# A nanobody against a DUF2093 domain-containing protein

The target, a DUF2093 domain-containing protein: MNRFEGSGNREAKIRYLDGDFQIVLPGSHVTCATSGKLIPLDELRYWSVARQEPYADAEASFEGDKRAGILPNQRR

The starting nanobody, numbered sequentially along its chain: QVQLQESGGGLVQAGGSLRLSCAVSGSTSNILYMDWYRQAPGKQRELVASLFRYRQTEYADSVKGRFTITRDNAKNTVYLQMNSLKPEDTAVYYCHALTYVSAGSPDTDDYWGQGTQVTVSS

The predicted pose of the binder on its target:
Amino acid sequence: MNRFEGSGNREAKIRYLDGDFQIVLPGSHVTCATSGKLIPLDELRYWSVARQEPYADAEASFEGDKRAGILPNQRR
Amino acid sequence: QVQLQESGGGLVQAGGSLRLSCAVSGSTSNILYMDWYRQAPGKQRELVASLFRYRQTEYADSVKGRFTITRDNAKNTVYLQMNSLKPEDTAVYYCHALTYVSAGSPDTDDYWGQGTQVTVSS
Repeated sequence: MNRFEGSGNREAKIRYLDGDFQIVLPGSHVTCATSGKLIPLDELRYWSVARQEPYADAEASFEGDKRAGILPNQRR
Repeated sequence: QVQLQESGGGLVQAGGSLRLSCAVSGSTSNILYMDWYRQAPGKQRELVASLFRYRQTEYADSVKGRFTITRDNAKNTVYLQMNSLKPEDTAVYYCHALTYVSAGSPDTDDYWGQGTQVTVSS
């Protein structure tokens, strides 16, 4: 079976690393963990290694950190 | 929009080496993966080696340490160097490209070469 066969909108499975990522299951895109946007792998630049989550942009990445409680927040 | 032409297959004795070539032509800027698959008689086509753009390679466990996928961007050619060949490596080998339909789109197309026969005799 060809894992790329019929892969037009197939979501990739990715292992996120510091400074890079690895393809676990080939696909064309991933889904932003905070915004739900589809991210072509050529445009994937933001992710959390700890949470194994991709983000569409810096704002989405910041929102991911905020939800995880990593950033200083308005609440004390 | 992408055309793939394999070459370099043939008959080789076990323990020998071959290098397969895949000449890539057409609209190459949207290529996401360049891969080698193989299909032995009576078996399903299986992924052998995968090159994600120019930086990440993956291999089937059965060929790790023996096969190497590389790309020459100046020649638009992808290679599969096959060392320490075994009779179980006998198969038709296919070059494959997965491309984006257009820049910024998650939609893709698959392109296949015609295949090249590799026969490894004991």

All structures and binding outcomes described here were computed, and none was measured in an assay.

## First contacts in the CDR loops

The first design carried Q56I in the nanobody's CDR2, and predicted binding was reduced. The model could place neither this design nor the starting one reliably on the target, so no contact explained the difference. The starting sequence remained the reference, the best design so far.

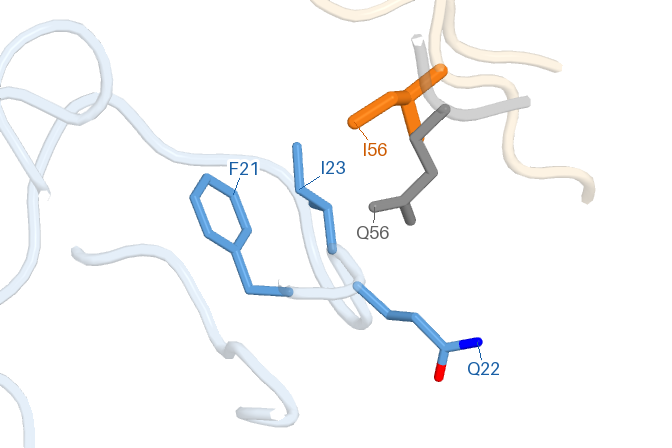
Q56I with target F21, Q22 and I23; in all close-ups the old side chain is gray, the new one orange and the target's residues blue. Each close-up shows one of several predicted models, with close polar atoms joined by dashes; a bond that most other predictions lack is treated as absent in the text.

P106V, in CDR3, made the nanobody more likely to bind, by the model. A credible complex now appeared, with V106 resting against target H29, L38 and P40. Valine offers a compact hydrophobic side chain and restores the backbone NH that proline lacks, either of which may have helped seat the loop. This design became the reference.

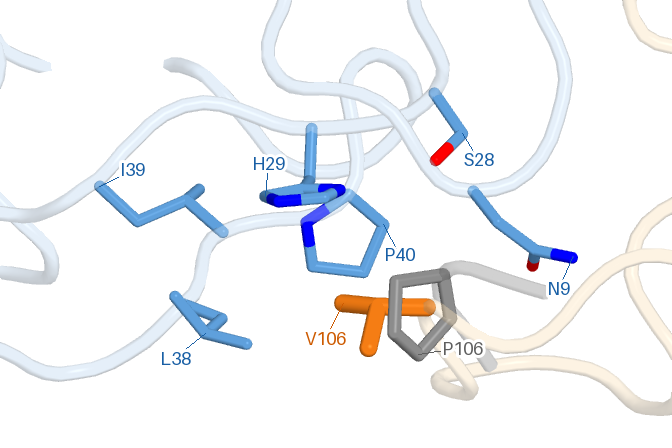
P106V with target S28, H29, L38 and P40.

With Y100S, also in CDR3, predicted binding was greatly reduced. Y100 had lain against target S28, P40 and D42 and hydrogen-bonded to the backbone of S28 and L41. Serine kept a hydroxyl but presumably lacked the reach and surface for these contacts, and no reliable complex remained.

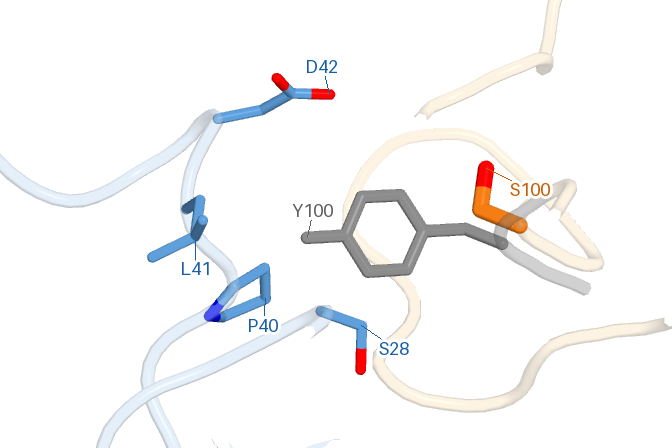
Y100S with target S28, P40, L41 and D42.

Y33F in CDR1, combined with S105N in CDR3, left the nanobody far less likely to bind, by the model. Y33 had covered target P26 and G27 and hydrogen-bonded to the G27 backbone, while S105 only grazed target P40. Phenylalanine lacks tyrosine's hydroxyl, but the loss of a defined binding position could not be assigned to either swap.

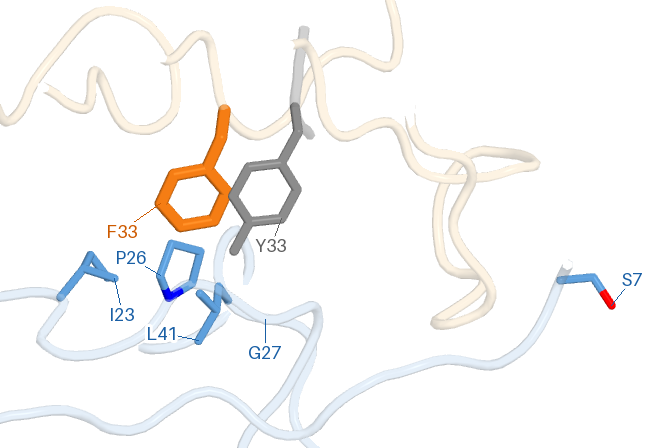
Y33F with target I23, P26 and G27.

The CDR3 swap T108D sharply reduced predicted binding. T108 had hydrogen-bonded to target N9, including its backbone, and the variant could not be placed with confidence. Aspartate's side chain is charged and cannot donate a hydrogen bond as threonine's can, which may have made it a poor neighbor for this loop.

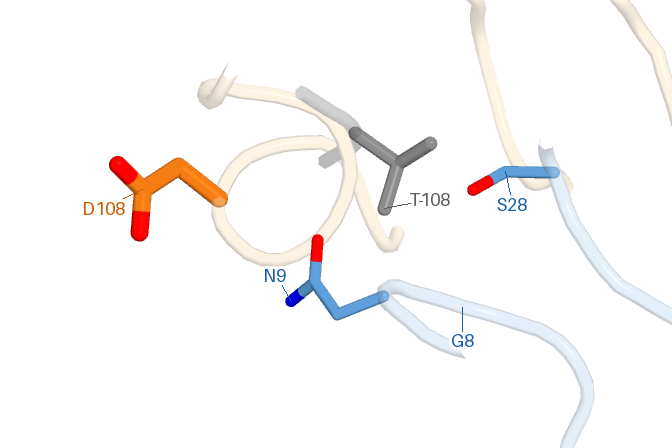
T108D, laid onto the earlier design's pose, with target G8, N9 and S28.

## The surface around target I23 and P26

The next design paired E58I in CDR2 with L98T in CDR3, and predicted binding improved. Position 58 gave up a salt bridge with target R3 for nonpolar contact with target I23 and P26. L98 had leaned on target S7 and G8, whereas the smaller T98 only brushed the stretch from G6 to G8. Nanobody Q56 lost its packing against target I23 but gained a hydrogen bond to the F21 backbone, and nanobody H96 met target G6. Covering hydrophobic surface may have been worth more than the ion pair, though neither swap was tested alone. Both entered the reference.

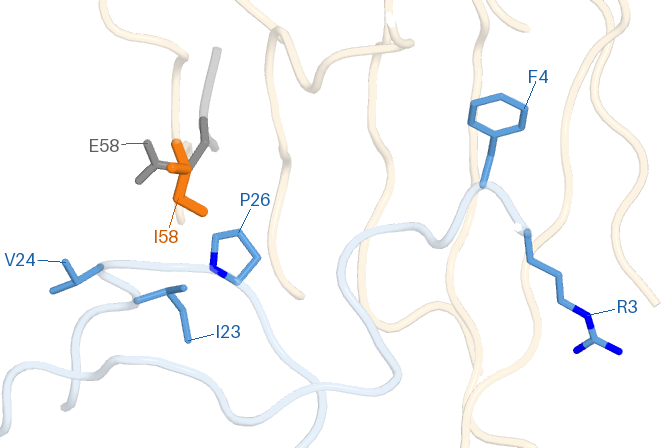
E58I with target R3, I23 and P26.

Y33I together with V106I greatly reduced predicted binding, and the model no longer settled on a complex. Isoleucine at 33 had neither the ring nor the hydroxyl that tyrosine had brought to target S7, P26 and G27. At 106, it added bulk where valine had fitted against target H29, L38 and P40. Either change could have been responsible.

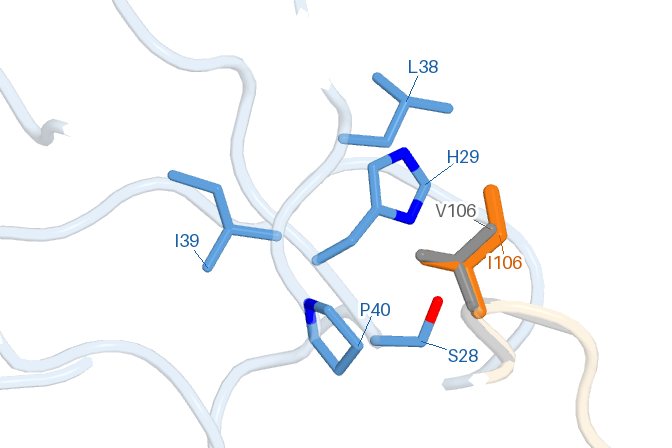
V106I with target H29, L38 and P40.

A design with I58F and T98K was much less likely to bind, by the model. It put a rigid ring where I58 had met target I23 and P26, and a long, charged chain where T98 had skimmed target G6 to G8. Crowding at either site was plausible, but without a dependable structure the cause stayed open.

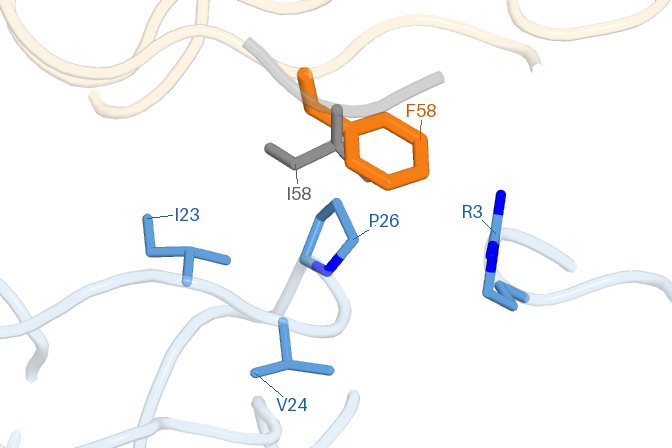
I58F with target I23 and P26.

Y33F was then made alone, and predicted binding was reduced. F33 kept contact with target P26 and reached I23 and L41, but lost S7, G27 and the hydrogen bond to the G27 backbone. Nanobody L47 gained contact with target P26, and T98 a hydrogen bond to target S7. These gains apparently did not make up for the missing hydroxyl and its backbone bond.

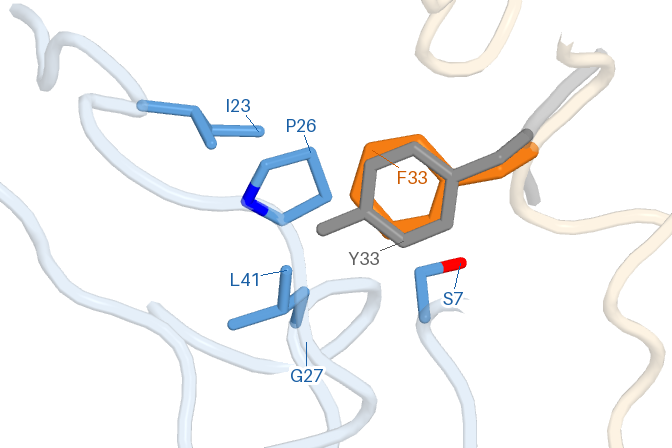
Y33F with target I23, P26, G27 and L41.

Predicted binding was also reduced by Y33W with I58A. Tryptophan, itself a hydrogen-bond donor, preserved the bond to the target G27 backbone and lay against I23 and P26. Alanine at 58 no longer reached those two residues and held no lasting contact. Keeping the G27 bond was thus not enough, although the cost could have come from either swap.

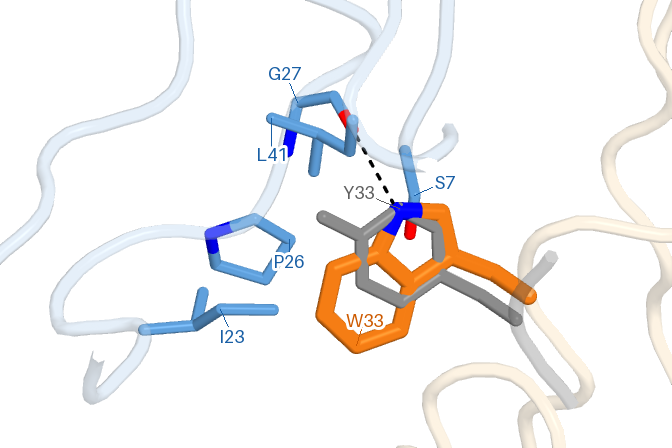
Y33W with target I23, P26 and G27.

## CDR2 and target F4, F21 and I23

S50W, in CDR2, improved predicted binding. Serine had scarcely reached target S7 and P26, whereas tryptophan spread across F4, I23 and P26. Nearby, nanobody L32 gained contact with target L41, Y33 with I23, and R55 with F21. Nanobody Q56 lost its bond to the target F21 backbone, I58 left I23, and H96 left G6. The large ring probably filled an underused space between hydrophobic side chains, and this design became the reference.

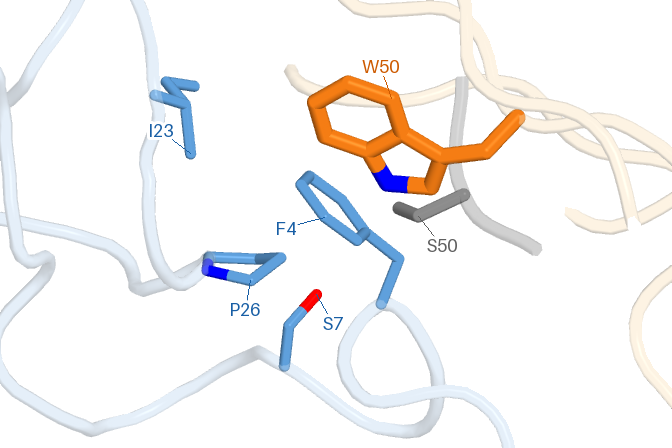
S50W with target F4, I23 and P26.

Two CDR2 swaps, F52Y and Y59R, made the nanobody far less likely to bind, by the model. Y52 retained phenylalanine's contacts with target F21 and I23 and added L41, while R59 lost tyrosine's faint contact with target N2. Nanobody L32 separated from target L41 and W50 from F4, and Q56 lost a hydrogen bond to the I23 backbone. The disturbance thus spread beyond the swapped positions, and could not be traced to the new hydroxyl or the new charge alone.

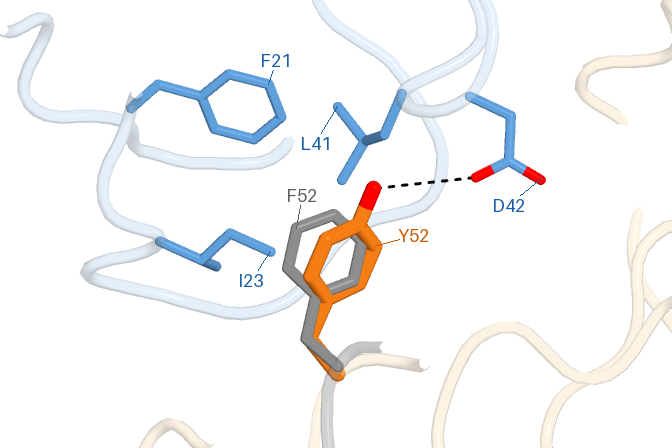
F52Y with target F21, I23 and L41.

With F52W and I58V, predicted binding was essentially unchanged. W52 still covered target F21 and I23, and V58 met target F4, as I58 did in the reference. Nanobody L32 lost contact with target L41, and R55 its packing against F21, at no evident net cost. These hydrophobic replacements seemed tolerable as a pair, but the reference was kept.

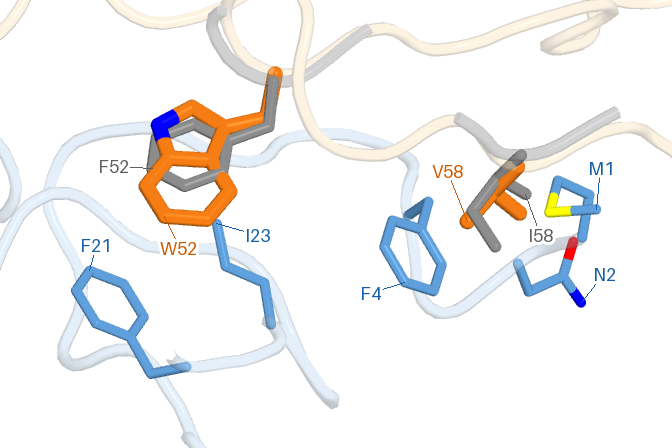
F52W and I58V with target F4, F21 and I23.

## CDR3 and the target's backbone

I58L with T108S brought a large reduction in predicted binding. Leucine, branched differently from isoleucine, did not maintain the contact with target F4. The hydrogen bond from the backbone of T108 to target N9 gave way to contact between S108 and target G8, including a bond to the G8 backbone. Nanobody L32 also left target L41. Both swaps removed branching next to the backbone, which may have mattered at either site.

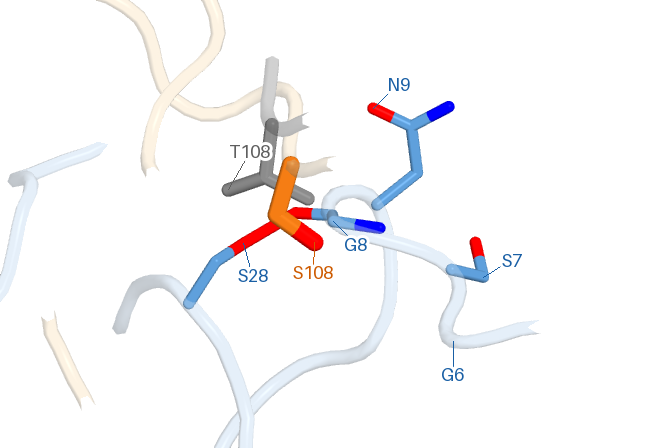
T108S with target G8 and N9.

Y100D left the nanobody far less likely to bind, by the model, and without a well-defined position on the target. Like serine, aspartate was probably too short to reproduce tyrosine's packing and its bonds to the backbone of target S28 and L41. It would also have brought a negative charge near target D42.

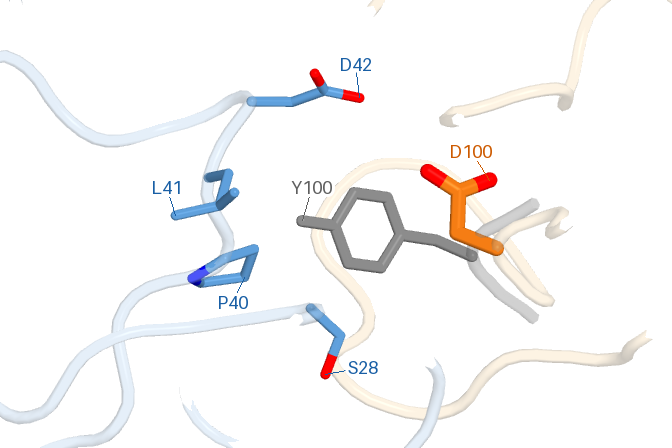
Y100D with target S28, P40, L41 and D42.

Y100E likewise reduced predicted binding greatly, with no trustworthy complex. Glutamate reaches farther than aspartate but still offers no ring to lay against target P40. Repulsion from target D42 may have contributed, but neutral serine had fared badly too, so the loss of tyrosine itself was the simpler explanation.

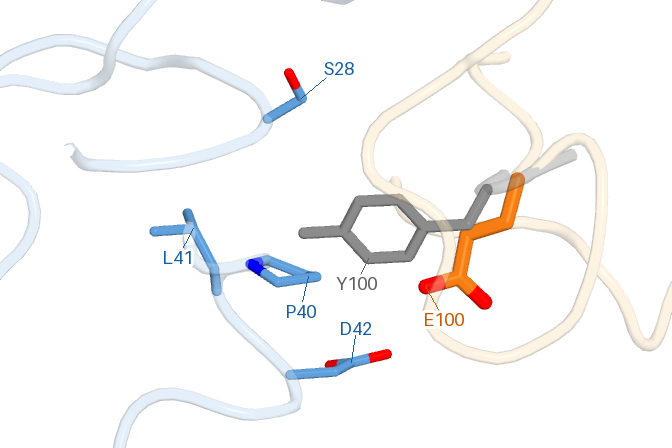
Y100E with target S28, P40, L41 and D42.

## What the target wants

The best design overall carried S50W, E58I, L98T and P106V. It was far more likely to bind than the start, by the model, although its interface was predicted with only moderate confidence.

Its sequence: QVQLQESGGGLVQAGGSLRLSCAVSGSTSNILYMDWYRQAPGKQRELVAWLFRYRQTIYADSVKGRFTITRDNAKNTVYLQMNSLKPEDTAVYYCHATTYVSAGSVDTDDYWGQGTQVTVSS

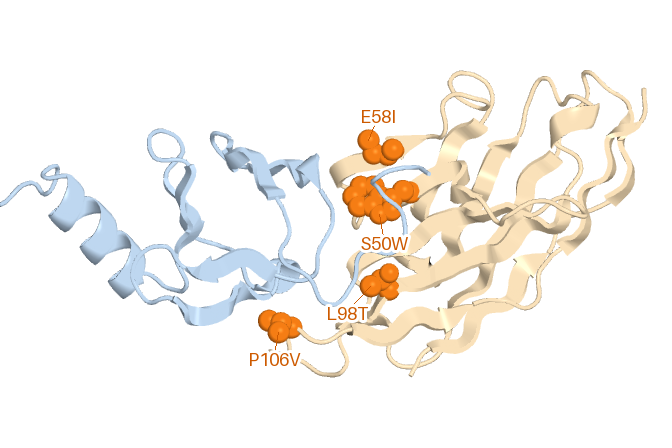
The final complex, with the target pale blue, the nanobody pale orange and the side chains that differ from the start as orange spheres.

The predictions favored broad hydrophobic cover of target F4, F21, I23 and P26. In the nanobody, that meant tryptophan at 50, phenylalanine at 52 and isoleucine at 58, with tryptophan at 52 and valine at 58 tolerated together. Compact V106 covered a second patch formed by target H29, L38 and P40.

They also favored tyrosines that both covered surface and bonded to the target's backbone: Y33 at G27, and Y100 at S28 and L41. Around these, nanobody T108 bonded to target N9, Q56 to the I23 backbone, and R55 formed a salt bridge with D20. Framework residues Y37 and L47 met the target's N-terminal loop.

The clearest swaps to avoid, by the model, were small or acidic residues at 100, aspartate at 108 and removal of the hydroxyl at 33. Isoleucine at 106, lysine at 98, and alanine, leucine or phenylalanine at 58 were also suspect, but each was tested only alongside another swap.